The target is adenosylmethionine decarboxylase from Rhodobacterales.

Target sequence: MDQFIPGTHLLIDHRGGKGMTDAALLEKVMRGAAEAAGATVLSAHFHSFPDRAGVTGVLLLAESHISVHTWPEHDYAAFDIFVCGEGTGKKAADYLARALLPDWTQIRAVQRNHFSHPVS

Starting nanobody, numbered sequentially along the chain: EVQLVESGGGVVQPGGSLRLSCAASGFTIDGLNLYWYRQAAGIERELIASIGDDGDTDYVDSVKGRFTISRDNSENTMYLQMNSLRAEDTGLYYCATLAKRGTRSRAVWGQGTLVTVSS

Backbone model:
Amino acid sequence: MDQFIPGTHLLIDHRGGKGMTDAALLEKVMRGAAEAAGATVLSAHFHSFPDRAGVTGVLLLAESHISVHTWPEHDYAAFDIFVCGEGTGKKAADYLARALLPDWTQIRAVQRNHFSHPVS
Amino acid sequence: EVQLVESGGGVVQPGGSLRLSCAASGFTIDGLNLYWYRQAAGIERELIASIGDDGDTDYVDSVKGRFTISRDNSENTMYLQMNSLRAEDTGLYYCATLAKRGTRSRAVWGQGTLVTVSS
């Protein structure tokens, strides 16, 4: 019996890059990333933190989401991309990188609802 | 030591063509996404074209239909064919990639090649 596999989360780290303090730019770029993945945006919510100048935000998509949280004081942004479809998350991740120009990135992929055999 | 080197820039009249090259050394471009950026005077560097490791291409609206990005992994080189050039295409053209090292990637940029479109 086949297990339902809803998709893969991409956990993305950016160091250096644009947008760490700019909620409007982050929303624009993240909407572009969703379009690159072929996803439909339902709504967006972004908040700027006046004390640290960081941004947190989320795009709600028809089947999942894209989120961001930045720490300008650490020159760091975390993105989470969860979209359905083969290769679609990679397209969104690539869009973020080319639009925001980070000096360094790291991407870790986690397949959701994936169960491997017990250790034998 | 990793390096990207652009070439092929120059002076051309409006409507003319140029072909830019971006040669990589110290690493292979195979498996990497590759990018062309442009910087006009007084303006931030902007992405104009990209080519994925799968060959998929993307362009900003202002260059669609006029510019073509391509790659030759066996020569470790990327290209930008620029046709129907306009005065607003004048600027420094940079190639870039995120070169992989394990699970991390580091940005690598060329020094830029100047394109001047003038009558």

All structures and effects of sequence changes described here are computed predictions, not measurements.

## Round 1: R106P

The starting nanobody is the first template. Its Arg106, in CDR3, lies against the target's Trp104 and is replaced with proline. Predicted affinity falls sharply, and the variant cannot be placed reliably on the target. The binder residues on either side form backbone hydrogen bonds with a target strand, and proline probably distorts that pairing.

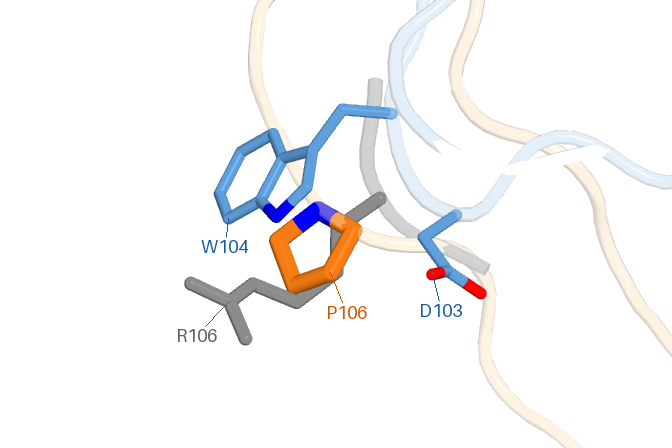
R106P laid onto the template's pose near target Asp103 and Trp104, with the old side chain gray, the new one orange and target residues blue. Here and below, any dashes link polar atoms that lie close in one sampled model; the text follows the consensus of the predictions, so the two can differ.

## Round 2: A107P

Ala107 of CDR3, which touches the target's Asp103 and shares a backbone hydrogen bond with it, becomes proline. The replacement is predicted to be strongly deleterious. No dependable binding mode emerges, plausibly because proline lacks the amide hydrogen used in strand pairing and restricts the backbone.

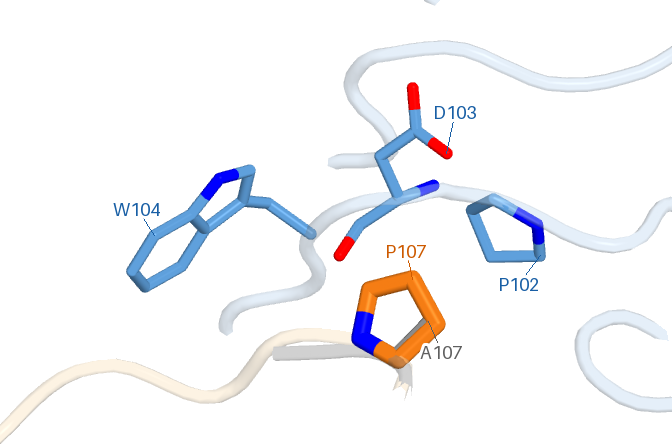
A107P laid onto the template's pose, with target Pro102, Asp103 and Trp104.

## Round 3: D53Q

In CDR2, glutamine replaces Asp53, which only grazes the target's Lys90. Predicted binding is greatly reduced, and the arrangement of the complex becomes uncertain. So slight a contact does not explain the loss, although negative charge near the lysine may matter.

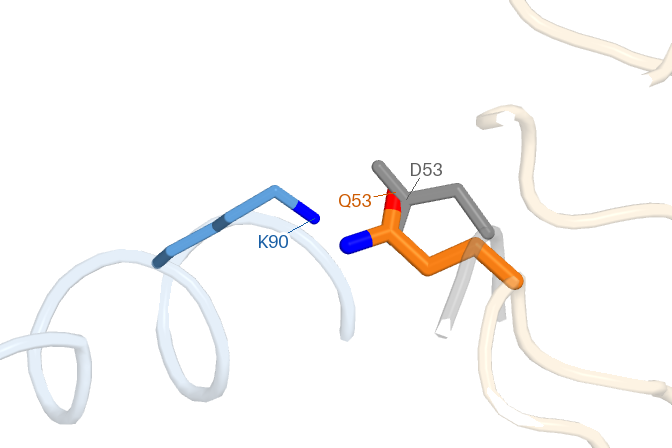
D53Q beside target Lys90.

## Round 4: A107H

Histidine takes the place of the binder's Ala107, the backbone partner of target Asp103. The variant is predicted to bind more weakly and has no well-defined position on the target. Histidine keeps the amide hydrogen, so the difficulty may lie in fitting a rigid, polar ring here.

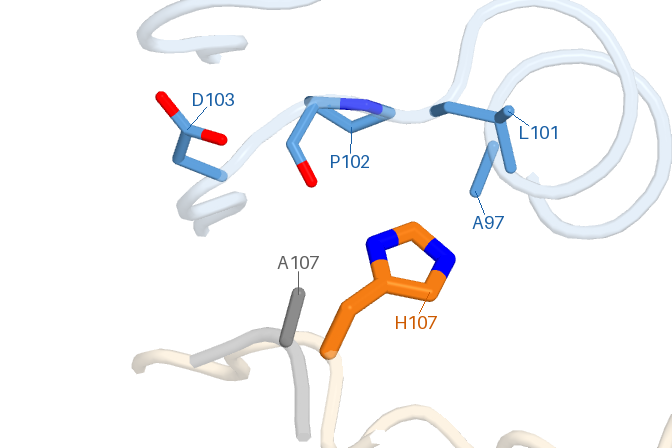
A107H with target Ala97, Leu101, Pro102 and Asp103.

## Round 5: S105Q

Ser105 of CDR3, whose backbone is hydrogen bonded to that of the target's Thr105, becomes glutamine. This is expected to reduce affinity severely. The modelled complex is unreliable. Even a backbone contact can depend on the side chain, and a longer one may hinder the close approach of the two strands.

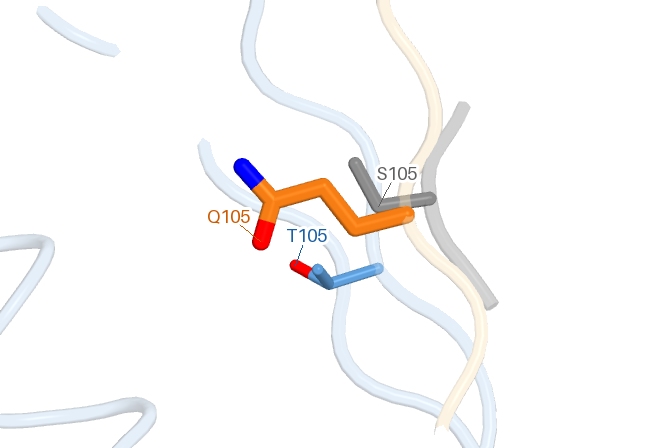
S105Q opposite target Thr105.

## Round 6: S105R

The same binder serine, paired with target Thr105, is now replaced with arginine. Predicted affinity again falls steeply, with no convincing placement of the nanobody. A neutral and a charged long side chain fare alike, which suggests that size matters more than charge. The starting sequence is still the template.

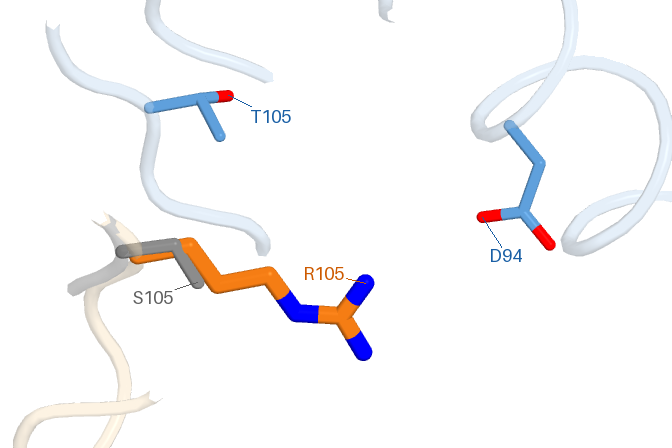
S105R with target Asp94 and Thr105.

## Round 7: R106K

Lysine replaces the binder's Arg106, which rests on the target's Trp104. Predicted binding is improved, and this variant becomes the template.

Lys106 keeps the tryptophan contact. Elsewhere in CDR3, Leu98 now meets target Thr105 and Arg101 meets target Trp104, while Arg104 loses its hydrogen bond to target Gln106. Lysine retains a positive charge with a smaller head group, which may let the loop settle more closely along the strand.

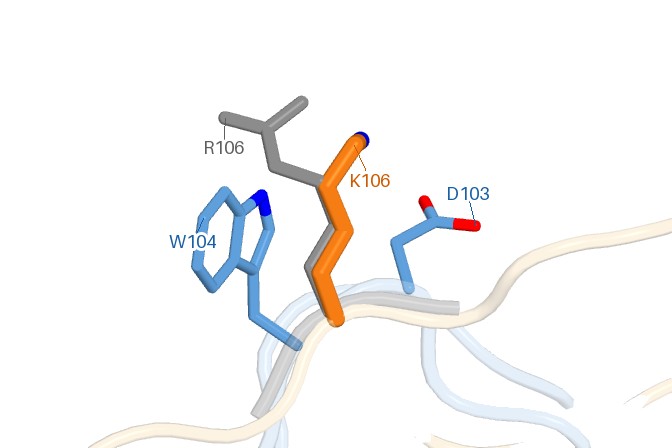
R106K beside target Asp103 and Trp104.

## Round 8: D58E

Asp58 in CDR2 forms a salt bridge with Arg98, on a target helix, and is lengthened to glutamate. The replacement is predicted to be neutral and is not kept. The salt bridge persists, so the flexible arginine can apparently reach either acid.

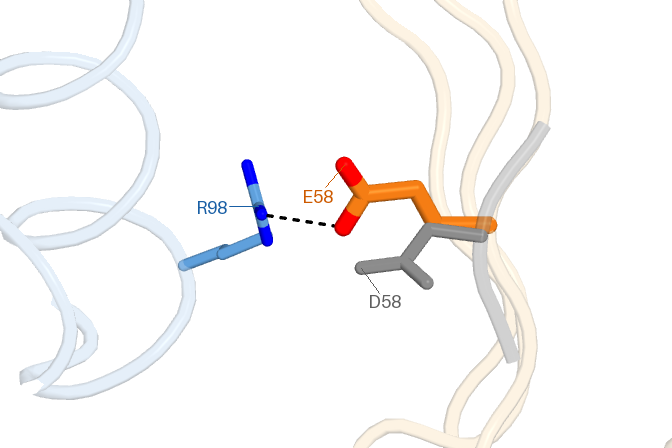
D58E with target Arg98.

## Round 9: T103D

Aspartate replaces Thr103 of CDR3, a hydrogen bond partner of the target's Gln106. Predicted binding is essentially unchanged, and the template keeps threonine. The aspartate also bonds to that glutamine, so one small polar group seems to stand in for another.

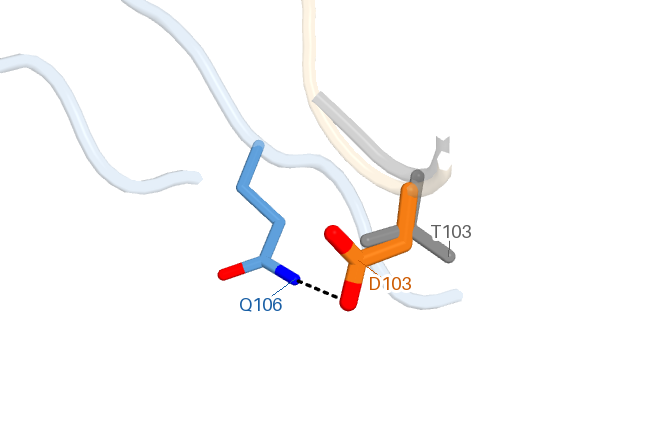
T103D near target Gln106.

## Round 10: Y35W

Tyr35 in CDR1 lies against the target's Arg98 and is replaced with tryptophan. Predicted affinity rises, and Y35W joins R106K in the template.

Trp35 contacts Asp94, Ala97 and Arg98 on the target helix and forms a hydrogen bond with Asp94. Its larger ring probably covers more of the helix, while the indole NH offers a donor to the acid. Other binder residues gain contacts too: Asn33 presses against target Asp94, Ser50 touches target Arg98, and Asp54 forms a salt bridge with target Lys91.

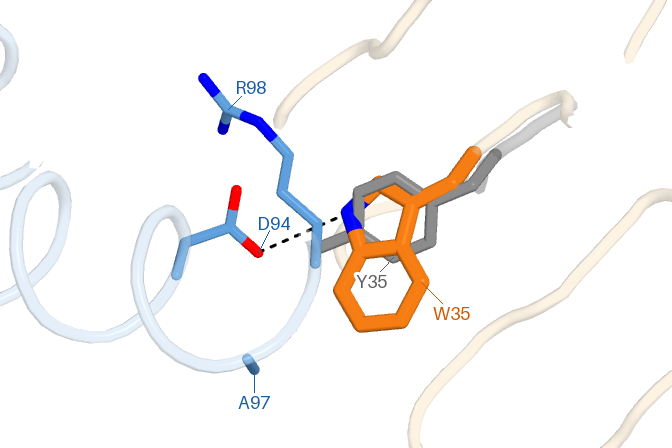
Y35W with target Asp94, Ala97 and Arg98.

## Round 11: K106L

The binder's Lys106, in contact with target Trp104, becomes leucine. This variant is predicted to bind far more weakly and is set aside. It yields no trustworthy complex. Since arginine and lysine both serve here and leucine and proline do not, the site probably favors a long, positively charged side chain beside the aromatic ring.

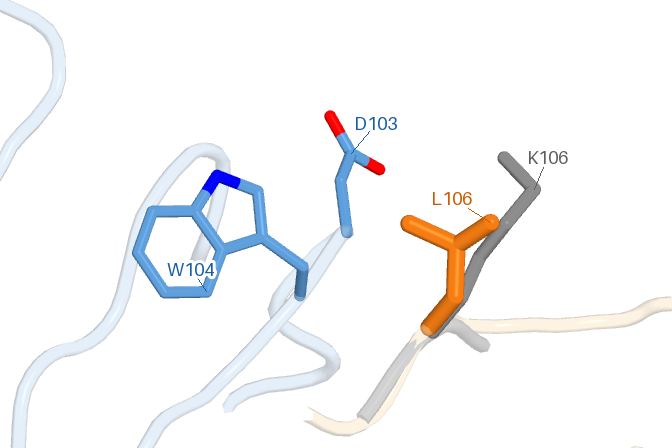
K106L beside target Asp103 and Trp104.

## Round 12: L98Q

Glutamine replaces Leu98 of CDR3, which touches the target's Thr105. Predicted binding is greatly reduced, so leucine stays.

The glutamine forms hydrogen bonds with target Thr105 and the backbone of target Pro102, but binder Trp35 loses contact with target Ala97, and binder Ser50 with target Arg98. New hydrogen bonds need not be a net gain. These may fail to repay the cost of removing water from the amide and loosening contact with the helix.

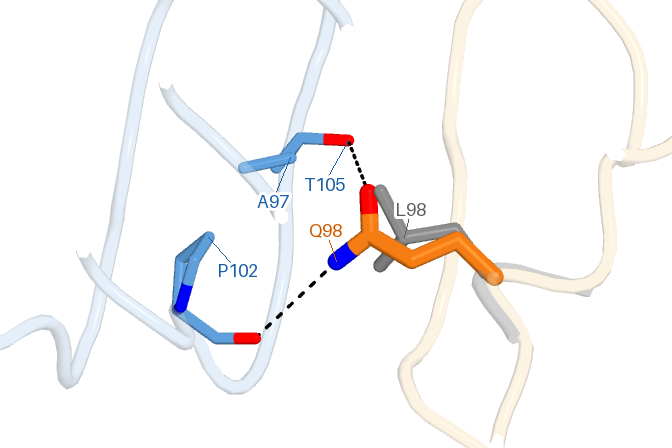
L98Q with target Ala97, Pro102 and Thr105.

## Round 13: T103F

The binder's Thr103, which in the current template only brushes target Gln106, becomes phenylalanine. The replacement is predicted to be strongly deleterious and is dropped.

The ring makes only glancing contact with the target's Thr105, Gln106 and Ile107. Meanwhile binder Trp35 parts from target Ala97, binder Ser50 parts from target Arg98, and binder Asp56 loses a salt bridge with target Lys91. A bulky hydrophobic group here may shift the whole nanobody while gaining little itself.

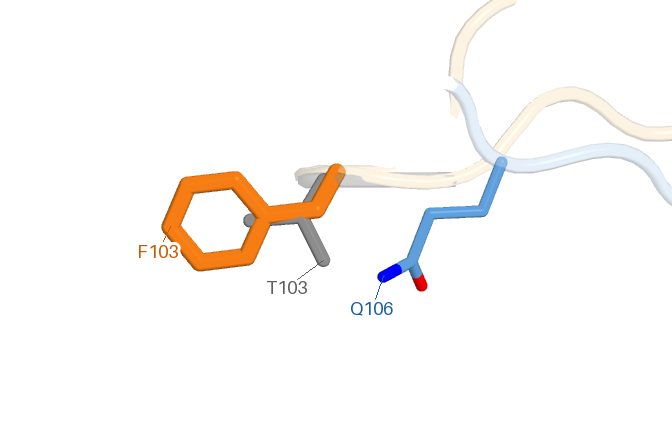
T103F near target Gln106.

## Round 14: R104F

Arg104 of CDR3 lies across the target's Trp104 and Gln106 and is replaced with phenylalanine. Predicted affinity stays about level, and arginine is retained. The ring touches the same residues, and binder Thr103 gains a backbone hydrogen bond to target Gln106. This position seems to supply contact surface without needing a charge.

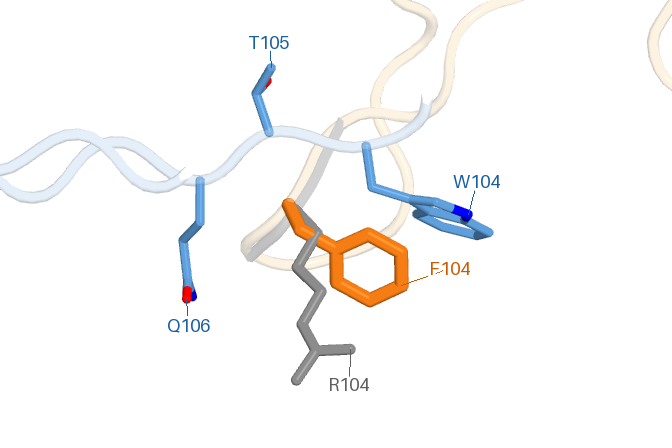
R104F with target Trp104, Thr105 and Gln106.

## Round 15: A107L

Leucine replaces the binder's Ala107, which touches target Asp103 and pairs with its backbone. The change is expected to enhance affinity and is carried into the template.

Leu107 preserves both interactions and also reaches the target's Leu101 and Pro102. It probably suits this nonpolar patch because it keeps the amide hydrogen that proline lacks and is more hydrophobic and adaptable than histidine. The earlier losses at this position therefore did not mean that only alanine fits.

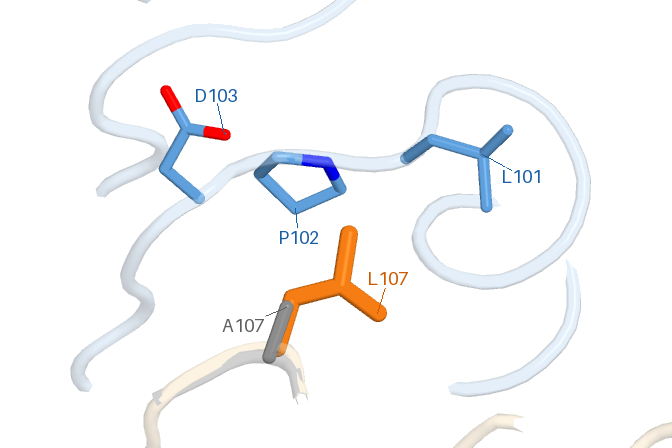
A107L with target Leu101, Pro102 and Asp103.

## Round 16: T103N

Binder Thr103, still in marginal contact with target Gln106, becomes asparagine. Predicted binding is about unchanged, and the template stays as it is. Asparagine makes equally little contact, consistent with a peripheral position that accepts small polar residues.

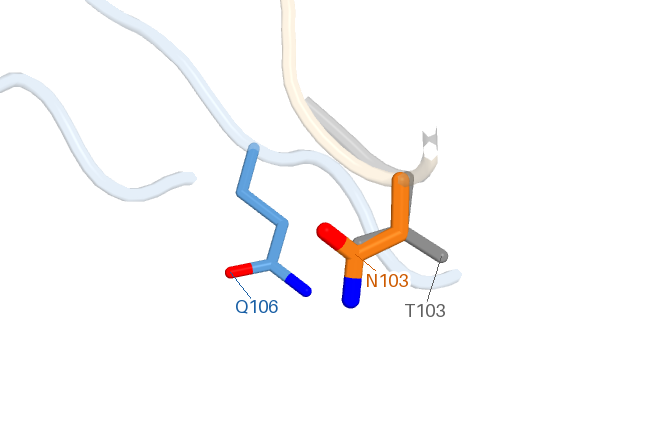
T103N near target Gln106.

## Round 17: S50W

Tryptophan replaces Ser50 of CDR2, which touches the target's Arg98. The replacement is predicted to be neutral and is not adopted. Trp50 rests against the arginine, but binder Asp58 loses its salt bridge to that residue, so a gain and a loss may cancel.

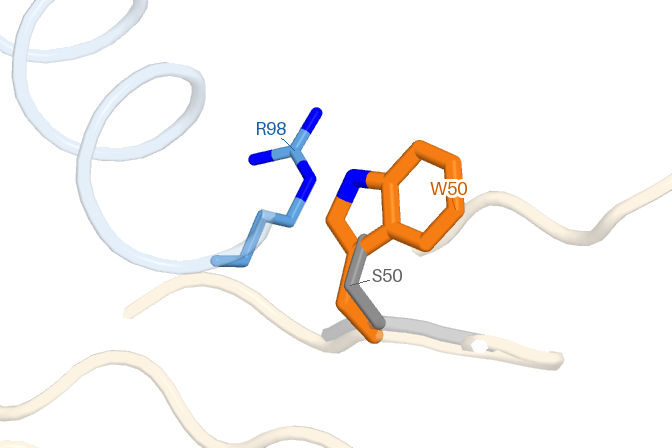
S50W beside target Arg98.

## Round 18: S50E

The binder's Ser50, next to target Arg98, now becomes glutamate. Predicted affinity falls sharply, and serine remains.

Glu50 contacts the arginine and forms a salt bridge with it. However, binder Trp35 loses both its hydrogen bond and its packing with target Asp94, and binder Asn33 no longer packs against that residue. Tryptophan is tolerated here, so bulk is an unlikely cause. The added charge more probably rearranges the contacts along the helix.

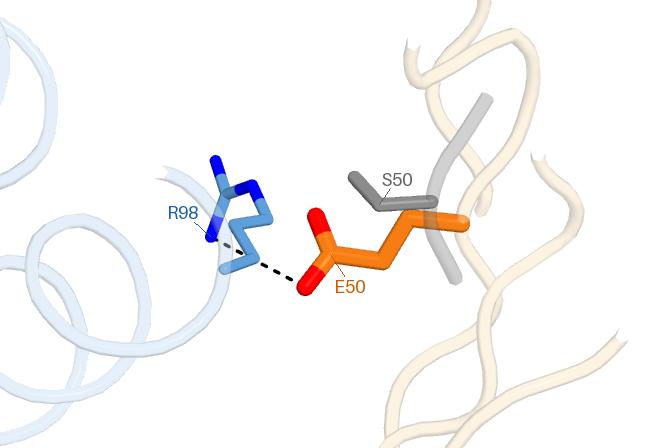
S50E beside target Arg98.

## The resulting design

The best design in the series carries Y35W, R106K and A107L. It has a confidently modelled interface and is predicted to bind far more tightly than the starting nanobody.

Final sequence: EVQLVESGGGVVQPGGSLRLSCAASGFTIDGLNLWWYRQAAGIERELIASIGDDGDTDYVDSVKGRFTISRDNSENTMYLQMNSLRAEDTGLYYCATLAKRGTRSKLVWGQGTLVTVSS

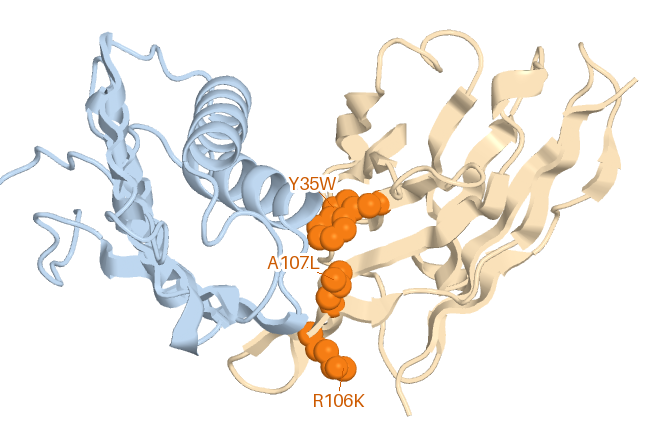
The whole final complex, with the target pale blue, the binder pale orange and the side chains of Y35W, R106K and A107L as orange spheres.

## What the target wants from a binder

The predictions favor a binder that holds both the target strand from Asp103 to Gln106 and the helix bearing Lys91, Asp94, Ala97 and Arg98.

Along the strand, binder positions 105 and 107 supply backbone hydrogen bonds. The favored side chains are a small serine at 105, a positive residue at 106, preferably lysine, and leucine at 98 and 107 for nonpolar contact. Binder position 104 accepts arginine or phenylalanine, and 103 accepts small polar residues.

On the helix, the predictions favor binder Trp35, supported by Asn33 against target Asp94. The binder's Asp54 and Asp56 pair with target Lys91, and either acid at binder position 58 pairs with target Arg98. The framework residues Tyr37, Leu47 and Trp109 complete the surface around target Arg98 and Leu101.

In the binder, the predictions disfavor proline at 106 or 107, histidine at 107, long side chains at 105, leucine at 106, phenylalanine at 103, glutamine at 53 or 98, and glutamate at 50. Above all, they favor added contact that leaves the main interactions intact over a new hydrogen bond or salt bridge that loosens the hold on the helix.